# Mutating a minibinder against a Fur family nickel uptake regulator

The binder covered a surface made of helices, strands and a histidine-bearing loop on its target, a Fur family nickel uptake regulator from Actinomycetes. The binder itself was a helical miniprotein of 89 residues.

Target sequence: METRPAPEATAEPADGGPSALRRTLHQRGLRMTPQRQLVLDAVRDLGHATPEQICTRVQSAAPAVNITTVYRTLDLLERIGLVRHTHLGHGAPTYSEQEHQHVHLVCHSCGKVTESPTDLMDGLAARLLAESDFVLDPSHVALSGRCRGCRDEEEEQS

Starting binder: SPFDEAELARLLRRFAEALASGDDRAAFKALDQIHRYIYRAREDGDPERLARSRRRLERLLRRVRRSGKGPDDDAVFLADFFQRFLAPQ

Here is the predicted structure of the unmutated complex.
């Protein structure tokens, strides 16, 4: 039986919320699971945490989640850009939430701003480096254009 | 001594065996001990010893990958996962 909440009635959070995780996974052909959300929530709540600490936090809410599931989820979340790891001393690496970096898409007709992940720019960044010897900083990019609604209105007027 | 290459080899075998038997607790314990070993080798400040230890670990992880059933195998996954933590920070 399919759930059918009506999320379109409310503005989605800009980053990090359950809807953002679901959208990021959906864009990559992946499903949200309660386990994936619990792991991401644990990373956020702890700030900086080892996989063991994350697993303990997740298991306090869902005791049946095994350690390998936590590791696979951390790997997934890192590959899609929501968490990162670092080594802060002795022991296992520490995970933290990836600081949100977004490309801003600005409609010059209505002023609406849409945020997109910085990997949208990967192809452009490679070409700028190869063809212009320029290192793009994708976290400081704003792209101007027209949103779908404004394009549709302009087509009616031409 | 705090650095024992034979101990690393034993820990990697215990890790692979725990994964094959589905013993997640034993696998996690072996992983924690392997992490501690790797960090002690980095702290030594001996680049040649660290390079030797890294090469030995890579060879052992390749054996785990060859004996595994592909990317969905938990032993192969964890071997690849921990390979990433050998890179310098």
């Amino acid at each position: 039986m399919e759930t059918r909440p009506a999320p379109e009635a409310t503005a989605e959070p800009a980053d990090g919320g359950p809807s953002a995780l679901r959208r990021t996974l959906h864009q990559r052909g992946l499903r949200m699971t309660p386990q994936r959300q619990l792991v991401l929530d644990a990373v956020r709540d702890l700030g900086h945490a080892t996989p063991e600490q994350i697993c303990t936090r997740v298991q306090s809410a869902a005791p049946a989640v095994n350690i390998t599931t936590v590791y696979r989820t951390l790997d997934l979340l890192e590959r899609i850009g929501l968490v990162r790891h670092t080594h802060l001393g002795h022991g296992a690496p520490t995970y933290s939430e990836q600081e949100h970096q977004h490309v801003h898409l600005v409609c010059h007709s209505c002023g609406k701003v849409t945020e997109s992940p910085t990997d949208l720019m990967d192809g452009l960044a490679a070409r700028l480096l190869a063809e212009s010897d320029f290192v793009l900083d994708p976290s400081h990019v704003a792209l101007s254009g027209r949103c779908r609604g404004c394009r549709d209105e302009e087509e009616e007027q031409s | 001594s705090p650095f024992d290459e034979a101990e690393l080899a034993r820990l990697l075998r215990r890790f692979a065996e725990a994964l094959a038997s589905g013993d997640d607790r034993a696998a996690f314990k072996a992983l924690d001990q392997i992490h501690r070993y790797i960090y002690r080798a980095r702290e030594d400040g001996d680049p040649e010893r660290l390079a030797r230890s890294r090469r030995r670990l890579e060879r052992l992880l390749r054996r785990v990958r060859r004996s595994g059933k592909g990317p969905d195998d938990d032993a192969v996954f964890l071997a690849d996962f921990f390979q990433r933590f050998l890179a310098p920070q």

The helical side of the target site included Glu52, Ile67, Thr68, Tyr71, Arg72 and Asp75. Beside it, the strand residues His85 and Tyr95 flanked the loop containing His87 through Pro93. The binder faced this surface mainly with its second and fourth helices.

All structures and outcomes described here were computed, and none was confirmed by experiment. Each design was made from the incumbent, the best binder so far, and compared with it.

## Y39T/R84Y/F85Y

The short version for Y39T/R84Y/F85Y: binding was predicted to be worse. In the starting binder, Tyr39 lay against the target's loop, Arg84 formed salt bridges with target Asp75 and Glu78, and Phe85 rested on target His85, His87 and Pro93.

The variant could not be placed reliably, so its contacts were unknown. Shrinking an aromatic side chain, removing a charge and adding a hydroxyl could each have contributed. The starting binder remained the incumbent.

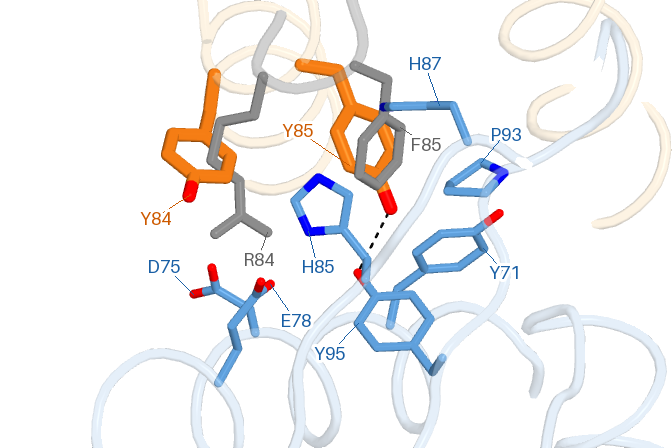
F85Y and R84Y near target Asp75, Glu78, His85 and His87, with old side chains gray, new ones orange and target residues blue. Here and below, any dashes link polar atoms that lie close in one sampled model; the text counts only contacts that most of the models share.

## F77E/Q89S

Judged against the incumbent, the F77E/Q89S variant had a looser predicted hold on the target. Binder Phe77 had packed against target Tyr71, Arg72 and Asp75, while the terminal Gln89 met target His87.

No dependable pose emerged. Glutamate at 77 would have replaced a broad ring with a negative charge near target Asp75, a plausible penalty, although its effect was not separated from that of Q89S. Both were dropped.

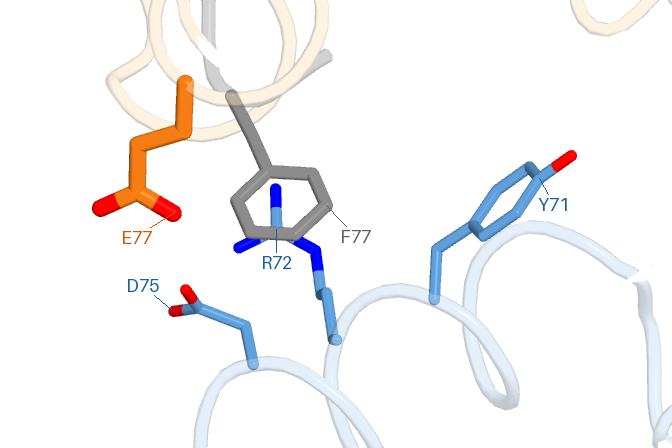
F77E laid onto the earlier pose, beside target Tyr71, Arg72 and Asp75.

## D72Q/F81V/F85D

Introduced into this binder, D72Q/F81V/F85D was a predicted setback for binding. Binder Asp72 had made a backbone hydrogen bond to target Arg72. In the fourth helix, Phe81 had covered target Tyr71 and Asp75, and Phe85 the patch around target Pro93.

The variant's position on the target was uncertain. Trading large rings for a short valine and a charged aspartate probably removed useful packing, but no single mutation could be blamed. The incumbent stayed.

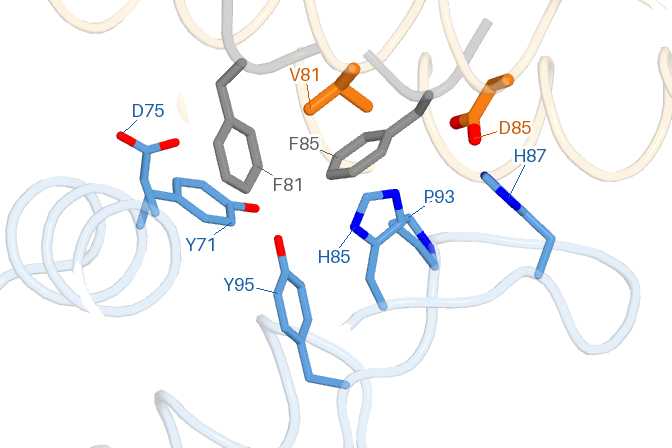
F85D and F81V laid onto the earlier pose, near target Tyr71, Asp75, His85 and Pro93.

## P88T

For P88T, the prediction in brief was better binding. Binder Pro88, at the end of the fourth helix, had no consistent target contact. Threonine only grazed target His85 and His87, but nearby binder Phe85 gained packing against target Tyr95.

Proline restricts the backbone and lacks an amide hydrogen, so replacing it may have let the helix end settle more favorably. P88T was carried forward.

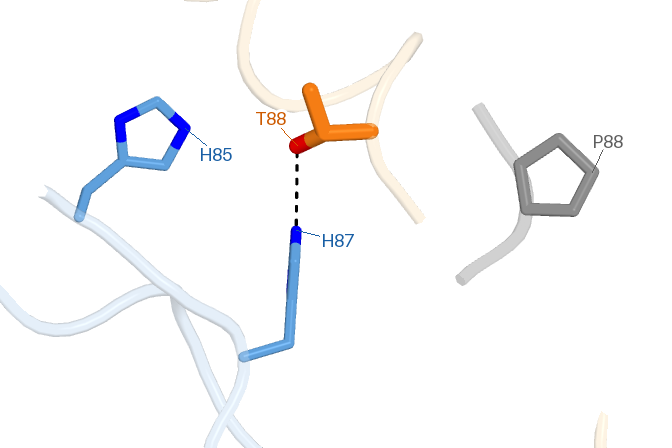
P88T beside target His85 and His87, with the old binder laid onto the new pose.

## L31K/R36G/R56K

Compared with the incumbent, L31K/R36G/R56K was modelled to grip the target more firmly. None of the replaced residues touched the target steadily in the incumbent, although Leu31 had met target Tyr71 in the starting binder. Lys31 now packed against that ring, as lysine's long hydrocarbon stem allows. Gly36 brushed target His87, and Lys56 made no lasting contact.

Elsewhere, binder Phe28 gained packing with target Thr68, as did binder Asp32 with Ala92, and binder Arg40 hydrogen-bonded to target His90. Binder His35 lost target Pro93, and Phe85 lost Tyr95. Removing the bulky side chain at 36 may have made room for the target's loop, though this mutation was not tested alone. All three were kept.

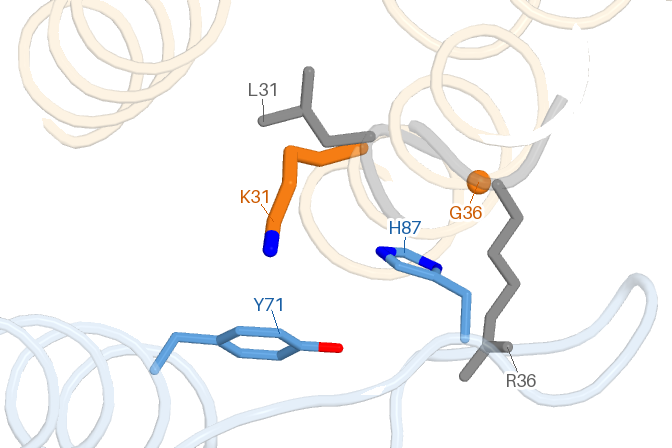
R36G and L31K near target His87 and Tyr71, with the old binder laid onto the new pose.

## F77Y

In this binder, F77Y set predicted binding back. Binder Phe77 had leaned on target Arg72 and Asp75. Tyrosine kept the Arg72 contact but exchanged packing against Asp75 for a hydrogen bond.

A new hydrogen bond need not be a gain, because both partners must give up bonds to water. That cost may have outweighed the benefit here, and Phe77 was retained.

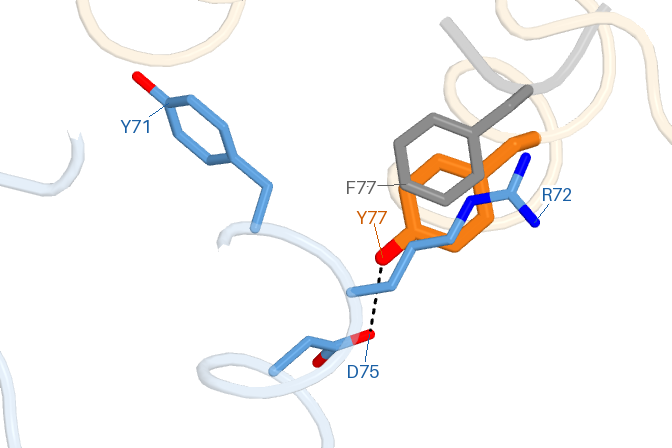
F77Y with target Tyr71, Arg72 and Asp75.

## Q89V

The short version for Q89V: better binding was expected. By this stage Gln89 had no steady target contact, and valine made none either.

Farther away, binder Asp32 and Tyr39 gained packing against target Gly91 and Gly89, respectively, while binder Lys31 left Tyr71 and Arg40 left His90. These mixed shifts did not explain the improvement. Val89 joined the incumbent.

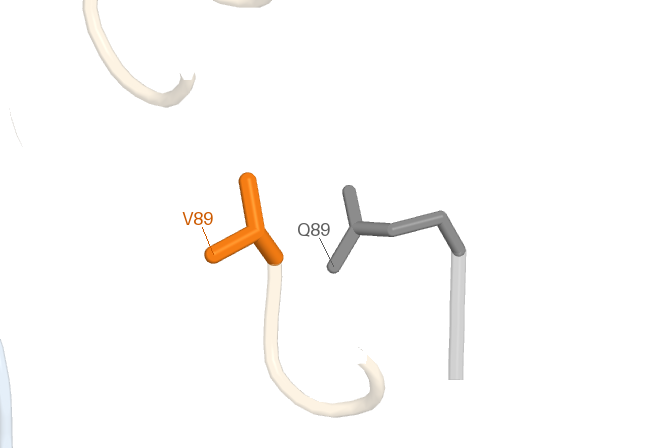
Q89V with the old binder laid onto the new pose and no target residue near enough to draw.

## K29R/E43R/F85M

Set against the incumbent, K29R/E43R/F85M had a firmer computed hold. Binder Lys29 had lacked a regular partner, whereas Arg29 formed a salt bridge with target Glu52. Position 43 made no steady contact before or after. Met85 preserved phenylalanine's packing against target His85, His87 and Pro93, and binder Lys31 returned to target Tyr71.

Arginine's reach and its good fit to a carboxylate offered one explanation, and methionine's flexible, nonpolar side chain another. The mutations advanced together, with their contributions unresolved.

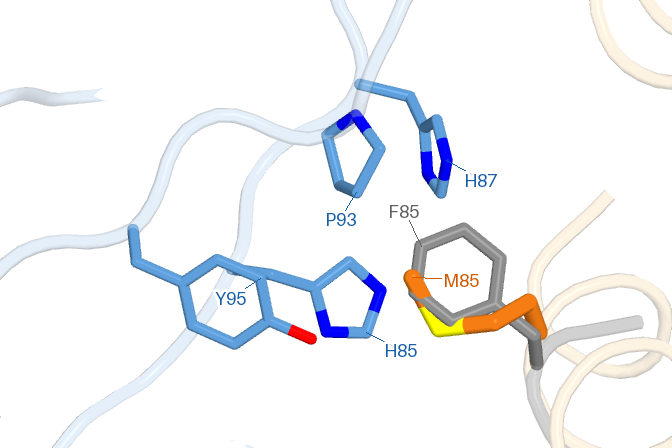
F85M among target His85, His87, Pro93 and Tyr95.

## P71G

Introduced into the incumbent, P71G was a large setback for predicted binding. Binder Pro71, in the loop before the fourth helix, had only skimmed target Arg72. With glycine, that contact faded, and neighboring Asp72 lost its backbone hydrogen bond to the same arginine.

Binder Lys31 and Tyr39 also lost packing, while binder Asp32 picked up contacts with target Tyr71 and Pro93. Proline had probably held the loop in a useful shape that flexible glycine could not maintain. Pro71 stayed.

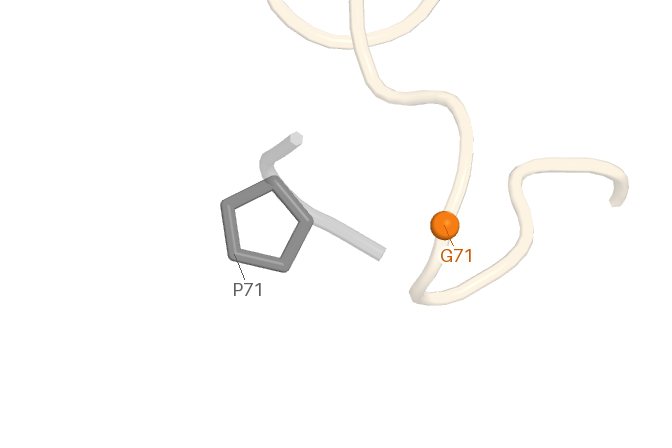
P71G with the old binder laid onto the new pose and no target residue within drawing range.

## F28L/R43K

For F28L/R43K, the forecast in short was worse binding. Binder Phe28 had rested on target Thr68 and Tyr71, while Leu28 met Ile67 and Tyr71. Neither residue at 43 engaged the target steadily.

Binder Pro71 gained a backbone hydrogen bond to target Arg72, but the binder lost Arg29's salt bridge and Lys31's packing. The smaller leucine may have seated the second helix differently. The pair was discarded.

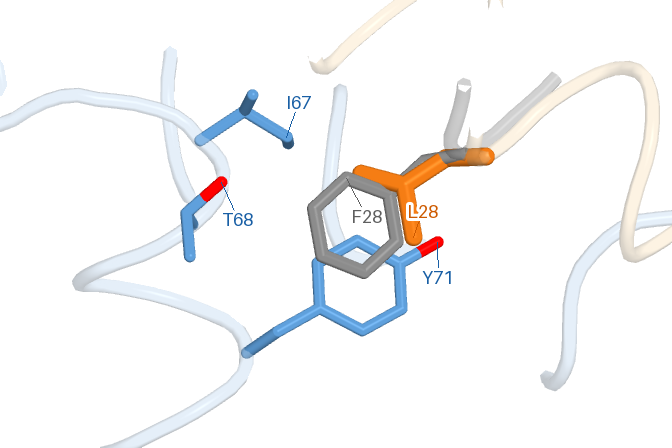
F28L beside target Ile67, Thr68 and Tyr71.

## R25L/Y39E

Judged against the incumbent, R25L/Y39E was predicted to hold the target more tightly. Binder Arg25 had formed a salt bridge with target Glu52 and packed against Ile67; leucine packed against both. Binder Tyr39 had lain on target Gly89, whereas Glu39 made only glancing contact with the loop.

With binder Arg29 already pairing with Glu52, a nonpolar side chain at 25 may have served better than another charge. Y39E could also have contributed, and both were carried forward.

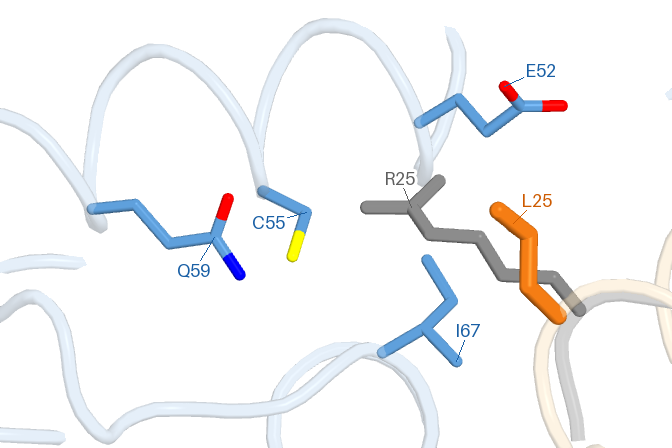
R25L near target Glu52, Cys55, Gln59 and Ile67.

## A41L

Placed in this binder, A41L was roughly neutral for predicted binding. Although position 41 belonged to the second helix, neither alanine nor leucine contacted the target consistently, so the added bulk apparently had nothing to offer the interface. Ala41 was retained.

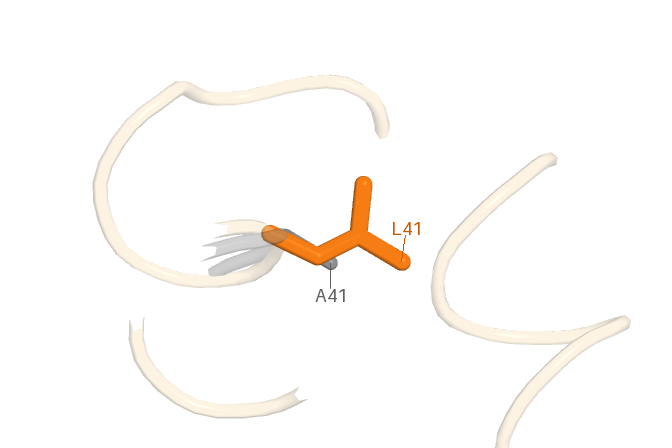
A41L, with no target residue close enough to show.

## Q33R/K69P/Q83Y

The short version for Q33R/K69P/Q83Y: far worse predicted binding. Binder Gln33 in the second helix, Lys69 in a loop and Gln83 in the fourth helix had all lacked steady target contacts, and the variant had no trustworthy pose.

Contacts therefore could not explain the loss. Proline might have distorted the loop leading to Pro71 and Asp72, but that remained conjecture. None of the mutations was kept.

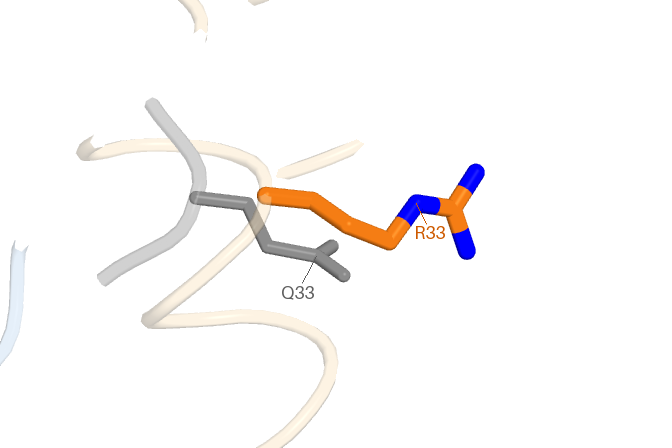
Q33R laid onto the earlier pose, with no target residue near enough to draw.

## G36K

Relative to the incumbent, the G36K variant's modelled hold was much looser. Binder Gly36 had lightly touched target Gly91, and with lysine no reliable placement was found.

A long side chain probably crowded the target's loop. Earlier incumbents had accommodated Arg36, however, so any need for a small residue seemed specific to the later arrangement. Gly36 stayed.

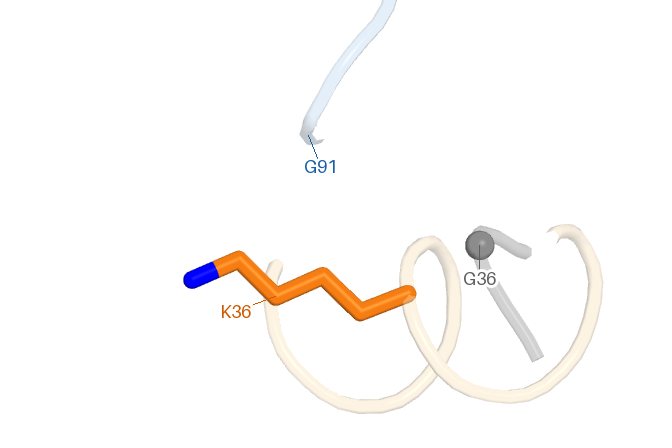
G36K beside target Gly91.

## H35F

Introduced into this binder, H35F left predicted binding about the same. Binder His35 had packed against target His87 and Gly91 and hydrogen-bonded to His87. Phenylalanine kept the packing without the bond.

Binder Lys31 and Glu39 gained hydrogen bonds to target Tyr71 and the Gly91 backbone, respectively, while binder Phe81 lost Asp75 and Met85 lost His85. The gains and losses may have cancelled, and His35 was retained.

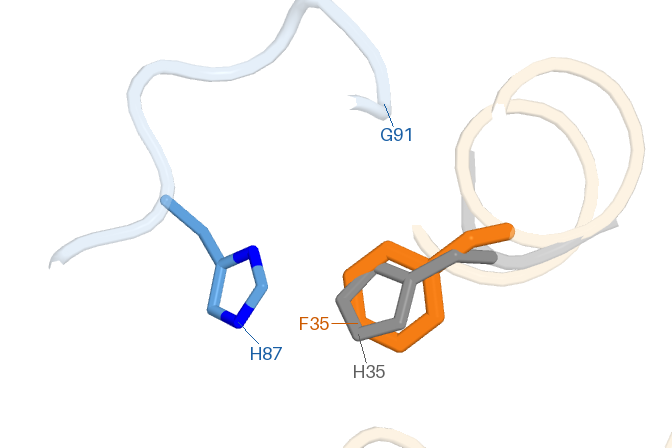
H35F with target His87 and Gly91.

## The final binder

The best design carried R25L/K29R/L31K/R36G/Y39E/E43R/R56K/F85M/P88T/Q89V. It was predicted to bind far better than the starting binder, and its interface was modelled with confidence.

Final sequence: SPFDEAELARLLRRFAEALASGDDLAAFRAKDQIHGYIERARRDGDPERLARSRRKLERLLRRVRRSGKGPDDDAVFLADFFQRMLATV

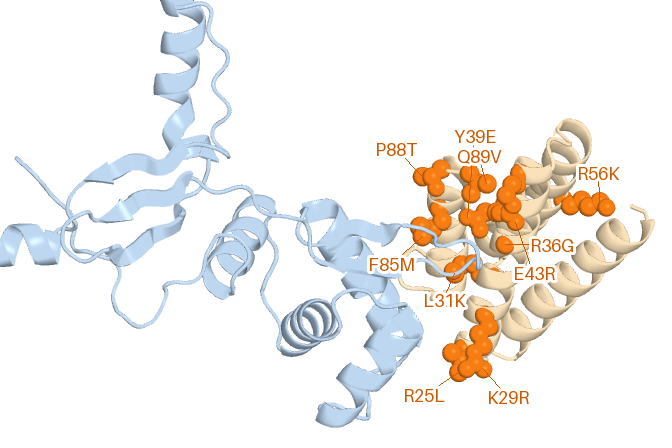
The final complex, with the target pale blue, the binder pale orange and side chains that differ from the start as orange spheres.

## What this target wants from a binder

On the target's helices, the predictions favored phenylalanines at binder positions 28, 77 and 81, gathered around target Tyr71 with Lys31 alongside. Complementary charges bordered this patch: binder Arg29, Asp74 and Arg84 paired with target Glu52, Arg72 and Asp75, respectively. Binder Leu25 covered target Ile67, and binder Asp24 hydrogen-bonded to Thr68.

Toward the target's strands and loop, the predictions favored a large nonpolar residue at binder position 85, a histidine or phenylalanine ring at 35, and glycine at 36. Threonine at 88 and valine at 89 each helped despite little direct contact.

The clearest changes to avoid were tyrosine at 77, lysine at 36 and glycine in place of Pro71. Designs that shrank the contacting phenylalanines or made them acidic were also disfavored, although those mutations were only tested alongside others.